# Variants of a nanobody against a bacterial winged helix-turn-helix regulator

The target is a bacterial winged helix-turn-helix transcriptional regulator.

Target sequence: MEDDQLSATFAALADPTRRAILARLADGEATVNQLAEPFEMSLQAISKHLKVLERARLITRGRDAQWRPCRLQTAPLETASEWIERYRHVARDRLDRLDKEIQKLKQQQEGQNHE

Starting nanobody, numbered sequentially along its chain: EVQLVESGGGLVQPGGSLRLSCAASGFSNIALYFIHWVRRAPGKGEELVARMHALFGATYYADSVKGRFTISADISKNTAYLQMNSLRVEDTAVYYCARANRFVPERRYRSAIDHWGQGTLVTVSS

Here is the predicted structure of the unmutated complex.
Amino acid sequence: MEDDQLSATFAALADPTRRAILARLADGEATVNQLAEPFEMSLQAISKHLKVLERARLITRGRDAQWRPCRLQTAPLETASEWIERYRHVARDRLDRLDKEIQKLKQQQEGQNHE
Amino acid sequence: EVQLVESGGGLVQPGGSLRLSCAASGFSNIALYFIHWVRRAPGKGEELVARMHALFGATYYADSVKGRFTISADISKNTAYLQMNSLRVEDTAVYYCARANRFVPERRYRSAIDHWGQGTLVTVSS
Repeated sequence: MEDDQLSATFAALADPTRRAILARLADGEATVNQLAEPFEMSLQAISKHLKVLERARLITRGRDAQWRPCRLQTAPLETASEWIERYRHVARDRLDRLDKEIQKLKQQQEGQNHE
Repeated sequence: EVQLVESGGGLVQPGGSLRLSCAASGFSNIALYFIHWVRRAPGKGEELVARMHALFGATYYADSVKGRFTISADISKNTAYLQMNSLRVEDTAVYYCARANRFVPERRYRSAIDHWGQGTLVTVSS
């Protein structure tokens, strides 16, 4: 469940056009039409990107009364960032352990050479 | 617990400068949020002074402060700043730091805010 949502977030962020759309939405909300012009894309092409972003919960849009502008959501960015930080800590811990083992082996070699 | 702690307020003469700080704790990366500076003067309503999203480089400034105030962040210190230059008597207010996890139009900024700081007083007088 969480892995499916996290995968959707990373898949959505893996595209430079979608990242540019998110950056535009940080400056202000925008409709599909307002996004299509500066990206020089058809309404169909931009709508395909927006569906991916919406599934990842990186944007919201309204449905009922009229077309609603797209708006940036940060919650999936928080989740992705937390996952990356957890991995970084694991990698750092592994490097620290390896360094300690190397120092231990060097001390063993030095003791043998001082015979 | 999410906390935002403002500092750097004080008494300053017109034309002077101050730098406000907003130290964040309880969350690790202010760059992922919209960070706001909001001020409230006695007898007046609240005003959104500035807003930023550091990850995407987005900024907003109220017309009353454009060219004089600069919002910024130091992500390594999890801290946002408001540099206030060419201060005027009408800038006297309590300044609040606030964060939001989504975009809303500037006129509706309060609806997106999920955490507020306690405020820091800025007094501009001769």

Every structure and binding outcome described here is computed, and none has been measured.

## Design 1: P105W

P105W, in the nanobody's CDR3, gives a large predicted loss against the starting design, which serves as the baseline. Pro105 only grazes the target's Glu29 and Arg71, yet with tryptophan the nanobody cannot be placed reliably on the target. Such light contacts do not explain the loss. Proline may hold the loop in shape, or the indole may be too bulky here.

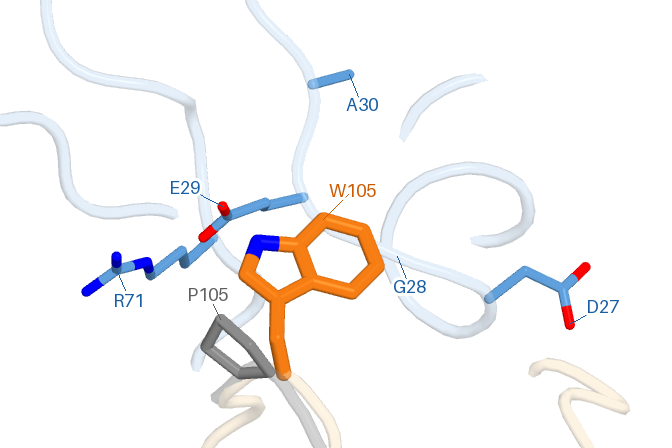
P105W overlaid on the earlier pose, with the old side chain gray, the new one orange and target residues, including Glu29 and Arg71, blue. Dashes in these pictures mark polar contacts in a single prediction; the text counts only contacts that most of the models share.

## Design 2: F34V

With F34V in CDR1, the design scores far below the baseline. Phe34 rests against the target's Ala26 and Leu72, whereas the valine variant has no dependable binding position. Valine is also hydrophobic, but is probably too short to cover the surface that the ring reaches.

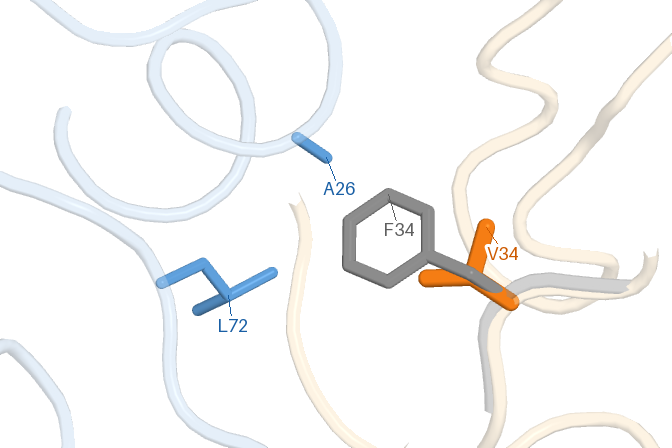
F34V overlaid on the earlier pose, beside target Ala26 and Leu72.

## Design 3: F56P

The CDR2 change F56P is predicted to impair binding severely. Phe56 covers a nonpolar target patch made of Leu22, Ala23, Ala26, Leu72 and Leu77. With proline, no convincing complex forms in the model. The change removes the aromatic ring and restricts the backbone, and either effect could contribute.

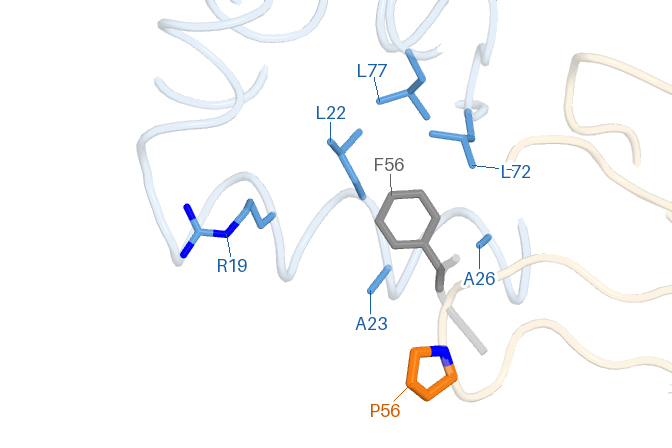
F56P overlaid on the earlier pose, with target Leu22, Ala23, Ala26, Leu72 and Leu77.

## Design 4: F103W

F103W in CDR3 brings a large predicted gain and becomes the baseline. Phe103 lies against the target's loop residues Gly28 and Glu29, while its backbone hydrogen-bonds to that of target Leu72. Trp103 keeps these contacts and also reaches target Arg71. Elsewhere, the nanobody's Leu32 gains contact with target Glu78. The larger ring plausibly bridges the two target loops better, and an indole is a good packing partner for arginine.

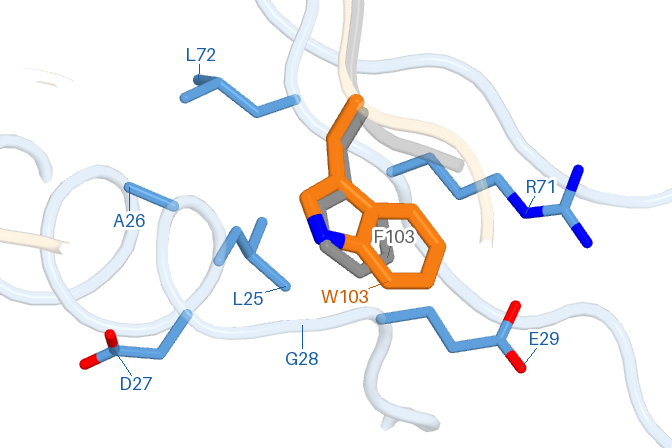
F103W among target Gly28, Glu29, Arg71 and Leu72.

## Design 5: L32Y

The modelled interface deteriorates sharply with L32Y in CDR1. In the baseline, Leu32 sits against the target's helical residues Leu77 and Glu78, and its backbone hydrogen-bonds to target Thr74. The tyrosine variant cannot be positioned with confidence, which suggests that a long, rigid ring with a polar tip fits this spot less well than leucine.

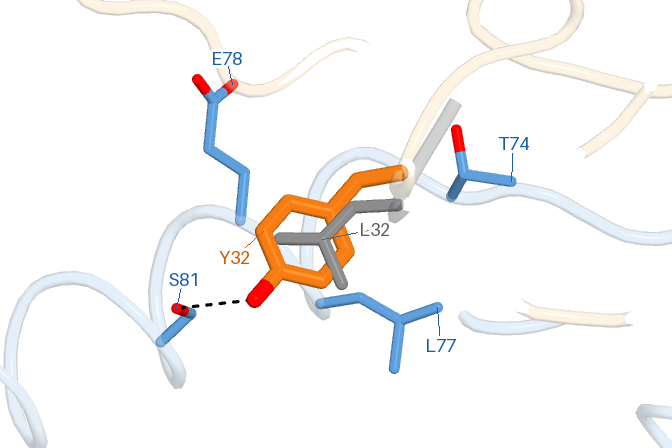
L32Y beside target Thr74, Leu77, Glu78 and Ser81.

## Design 6: A58N

A58N, in CDR2, produces a large predicted loss. Ala58 lies close against the target's Ala26 and Asp27 at the end of a helix, and with asparagine the arrangement of the complex is uncertain. A likely reading is that this space admits a methyl group but has little room for a larger, polar amide.

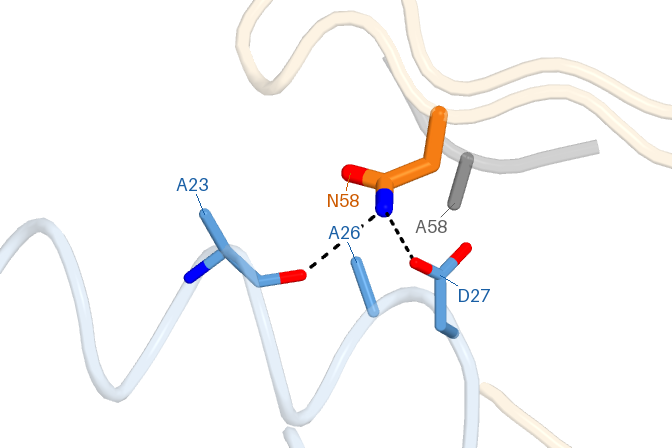
A58N facing target Ala23, Ala26 and Asp27.

## Design 7: Y33K

The design carrying Y33K in CDR1 scores far below the baseline. Tyr33 both leans on the target's Glu78 and hydrogen-bonds to it. Lysine could in principle pair with that acid, but no reliable binding mode emerges. Opposite charge alone appears insufficient, perhaps because a flexible chain cannot replace the packing of a ring.

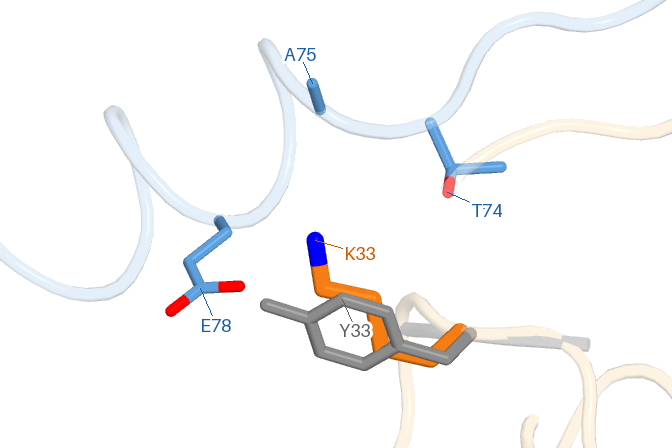
Y33K overlaid on the earlier pose, near target Thr74, Ala75 and Glu78.

## Design 8: R102Y

R102Y in CDR3 is predicted to impair binding, so arginine stays. Both Arg102 and Tyr102 lie against the target's loop residue Gln73, and the contacts therefore do not explain the difference.

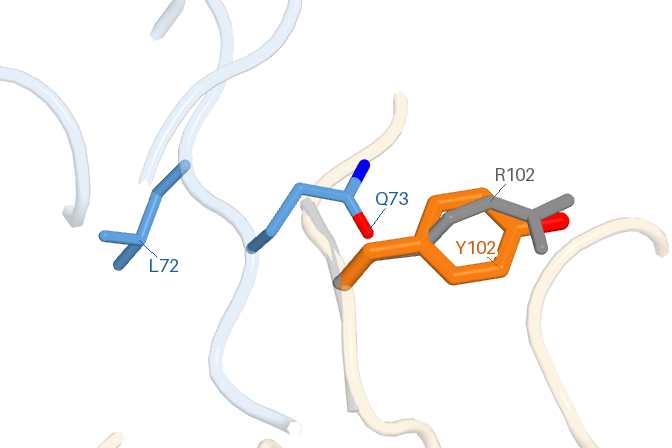
R102Y next to target Leu72 and Gln73.

## Design 9: H53S+N101T

Together, H53S in CDR2 and N101T in CDR3 cause a large predicted loss. In the baseline, His53 touches the target's Thr74, and Asn101 uses its backbone to hydrogen-bond to the same residue. The double variant has no well-defined placement. Serine may leave a gap, and the branched threonine may disturb the backbone pairing, but the two effects cannot be separated.

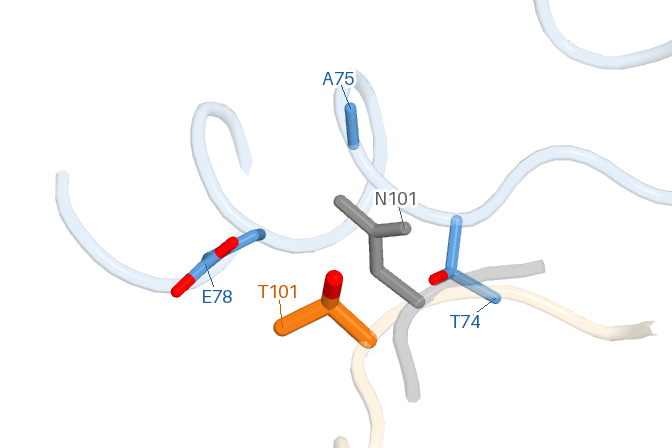
N101T, one of the paired changes, with target Thr74, Ala75 and Glu78.

## Design 10: W103I

With W103I in CDR3, the modelled interface deteriorates greatly. Trp103 spans the target's Gly28, Glu29 and Arg71 and pairs with the backbone of Leu72, while the isoleucine variant yields no trustworthy complex. Hydrophobicity alone seems inadequate here, as a compact branched side chain lacks the broad, flat face of an indole.

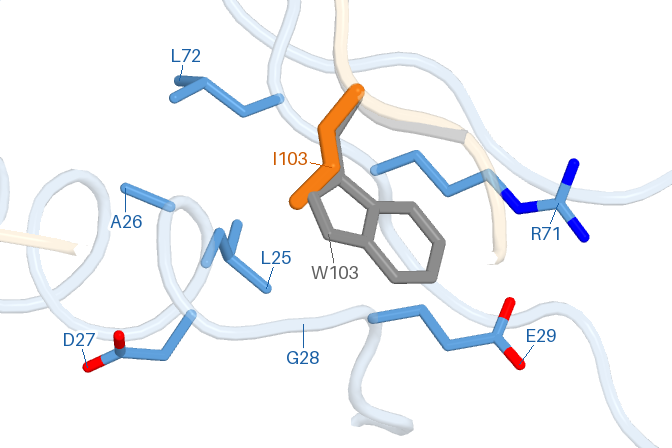
W103I overlaid on the earlier pose, among target Gly28, Glu29, Arg71 and Leu72.

## Design 11: W103T

W103T, at the same position, scores far below the baseline. Thr103 retains the backbone pairing with target Leu72 and the contacts with Gly28 and Arg71, and it adds hydrogen bonds to the target's backbone at Leu25 and Leu72. Contact with target Glu29 is lost. The new bonds apparently cannot make up for the missing ring. Aromatic surface would account for the whole series, with tryptophan ahead of phenylalanine, isoleucine and threonine.

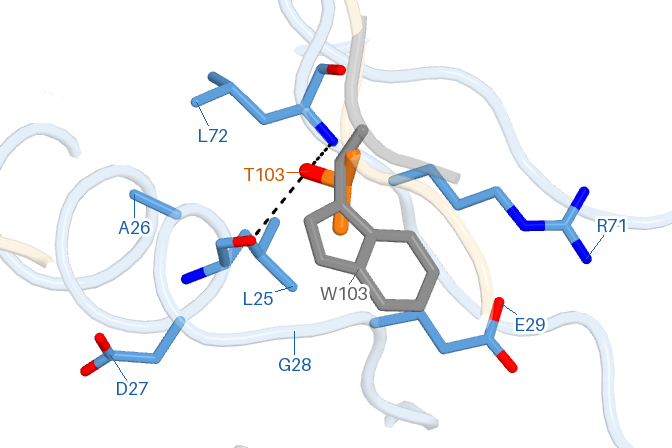
W103T with target Leu25, Gly28, Glu29, Arg71 and Leu72.

## Design 12: F56G

F56G in CDR2 leads to a large predicted loss. Glycine removes the side chain that covers the target's patch around Leu22, Ala26 and Leu72, and the nanobody's position becomes uncertain. Flexible glycine and rigid proline both fare badly, which points to the missing phenyl ring as the likely common cause.

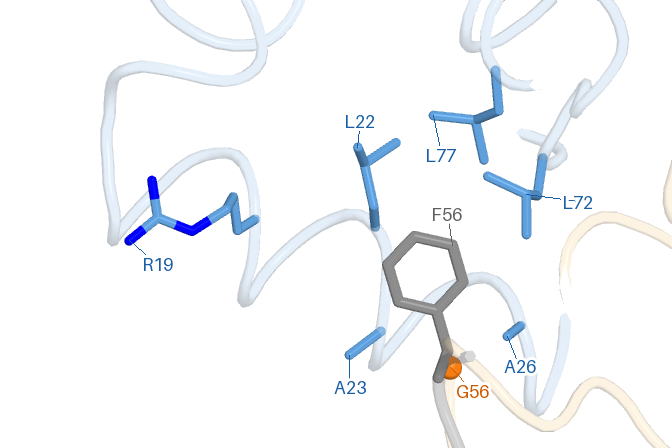
F56G overlaid on the earlier pose, facing target Leu22, Ala23, Ala26, Leu72 and Leu77.

## Design 13: R108E

R108E in CDR3 is predicted to improve binding, and it joins F103W in the baseline. Arg108 places a positive charge near the target's Arg71. Glu108 reverses that charge but only brushes Arg71. The gain probably reflects relief of repulsion, perhaps with some attraction at a distance, since no close salt bridge is modelled.

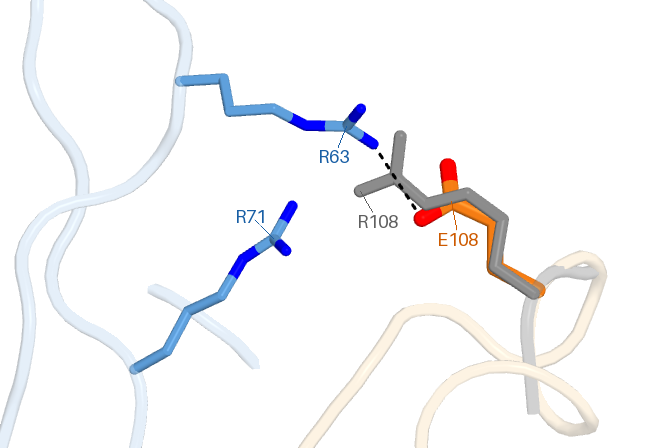
R108E with target Arg63 and Arg71.

## Design 14: Y33H+N101Q

Combining Y33H in CDR1 with N101Q in CDR3 scores above the baseline, and both changes are carried forward. His33 keeps the packing and hydrogen bond that tyrosine makes with target Glu78, and adds both kinds of contact with Thr74. Gln101 preserves the backbone hydrogen bonds to target Thr74 and now reaches Ala75.

The surrounding contacts also shift. The nanobody's Ser28 gains hydrogen bonds to target Glu78 and Ser81, and its Phe34 now meets target Thr74. In exchange, Leu32 loses its backbone hydrogen bond to target Thr74, and Phe56 loses contact with target Leu77. The pair may seat the nanobody better along this helix, although this comparison cannot divide the credit.

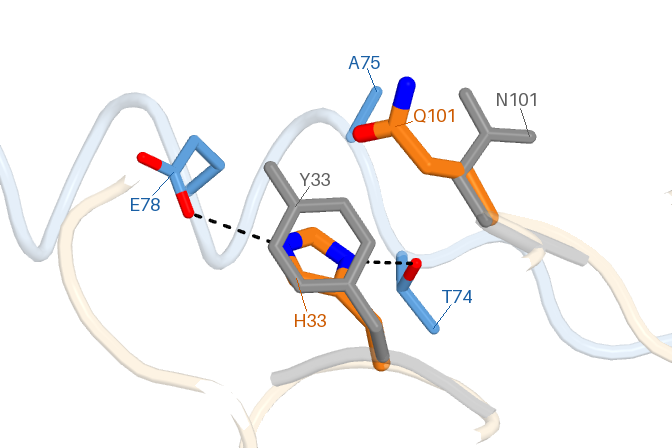
Y33H+N101Q beside target Thr74, Ala75 and Glu78.

## Design 15: Q101N

Q101N, which restores asparagine in CDR3 while keeping His33, gives a predicted loss. The backbone hydrogen bonds to target Thr74 survive, but the contact with Ala75 disappears, and the nanobody's His53 no longer touches target Ala26. This isolates a contribution from Gln101 when His33 is present, probably because its extra methylene reaches the start of the helix. Glutamine is retained.

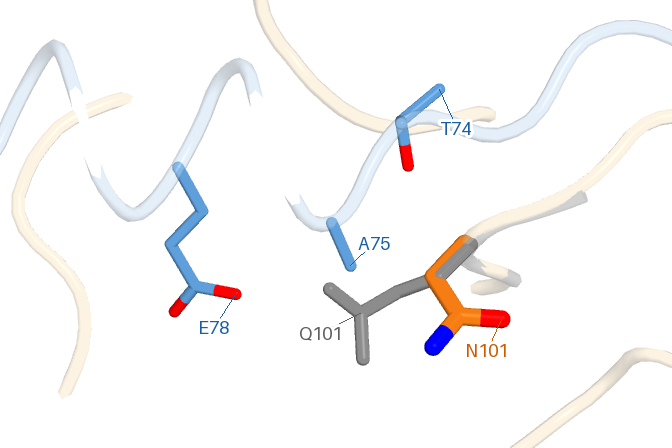
Q101N near target Thr74, Ala75 and Glu78.

## Design 16: L32D+L55G

L32D in CDR1, paired with L55G in CDR2, is predicted to impair binding severely, leaving the baseline unchanged. Leu32 rests on the target's Leu77, which the nanobody's Leu55 only skims, and the double variant cannot be placed reliably. Aspartate would put a negative charge beside nonpolar Leu77 and close to the target's acidic Glu78, while glycine could loosen CDR2. Neither change is tested alone, so the cause remains open.

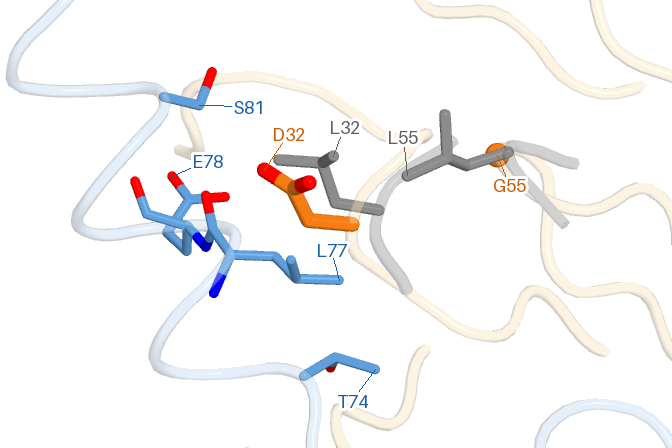
L32D+L55G overlaid on the earlier pose, with target Thr74, Leu77, Glu78 and Ser81.

## Y33H+N101Q+F103W+R108E and the target's preferences

Design 14 is the best overall. It carries Y33H+N101Q+F103W+R108E, scores far above the starting nanobody and has a confidently predicted interface.

Final sequence: EVQLVESGGGLVQPGGSLRLSCAASGFSNIALHFIHWVRRAPGKGEELVARMHALFGATYYADSVKGRFTISADISKNTAYLQMNSLRVEDTAVYYCARAQRWVPEREYRSAIDHWGQGTLVTVSS

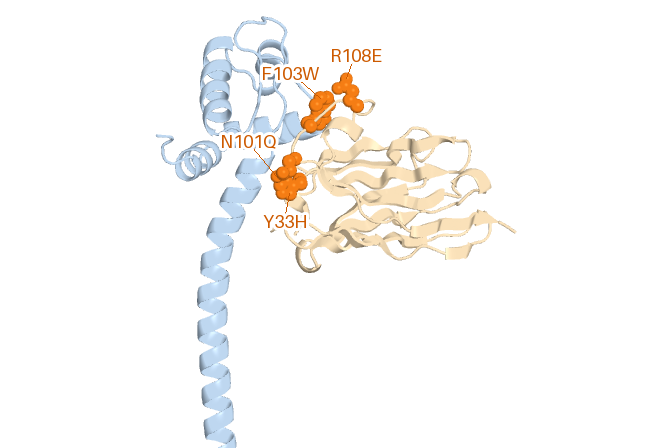
The whole final complex, with the target pale blue, the nanobody pale orange and the side chains that differ from the start as orange spheres.

The predictions favor a binder that covers the target's nonpolar patch with aromatic rings. Phe34 and Phe56 share target Ala26 and Leu72, with Phe56 extending to Leu22 and Ala23. Beside them, a small alanine at 58 suits the helix end at target Asp27, and leucine at 32 suits target Leu77.

Along the target's loops, the models prefer tryptophan at 103, lying across Gly28, Glu29 and Arg71. The binder's backbone at 103 and 101 pairs with target Leu72 and Thr74, respectively. Glutamine at 101 adds reach to target Ala75, alongside a hydrogen-bonding ring at 33 that faces target Glu78. Arginine is preferred to tyrosine at 102, proline to tryptophan at 105, and glutamate to arginine at 108.

The predictions argue against removing the rings at 33, 34, 56 or 103, enlarging the side chains at 32 or 58, and placing a positive charge at 108 near target Arg71. They also disfavor the pairs H53S+N101T and L32D+L55G. Overall, they favor polar contacts that accompany well-fitted aromatic packing over those that replace it.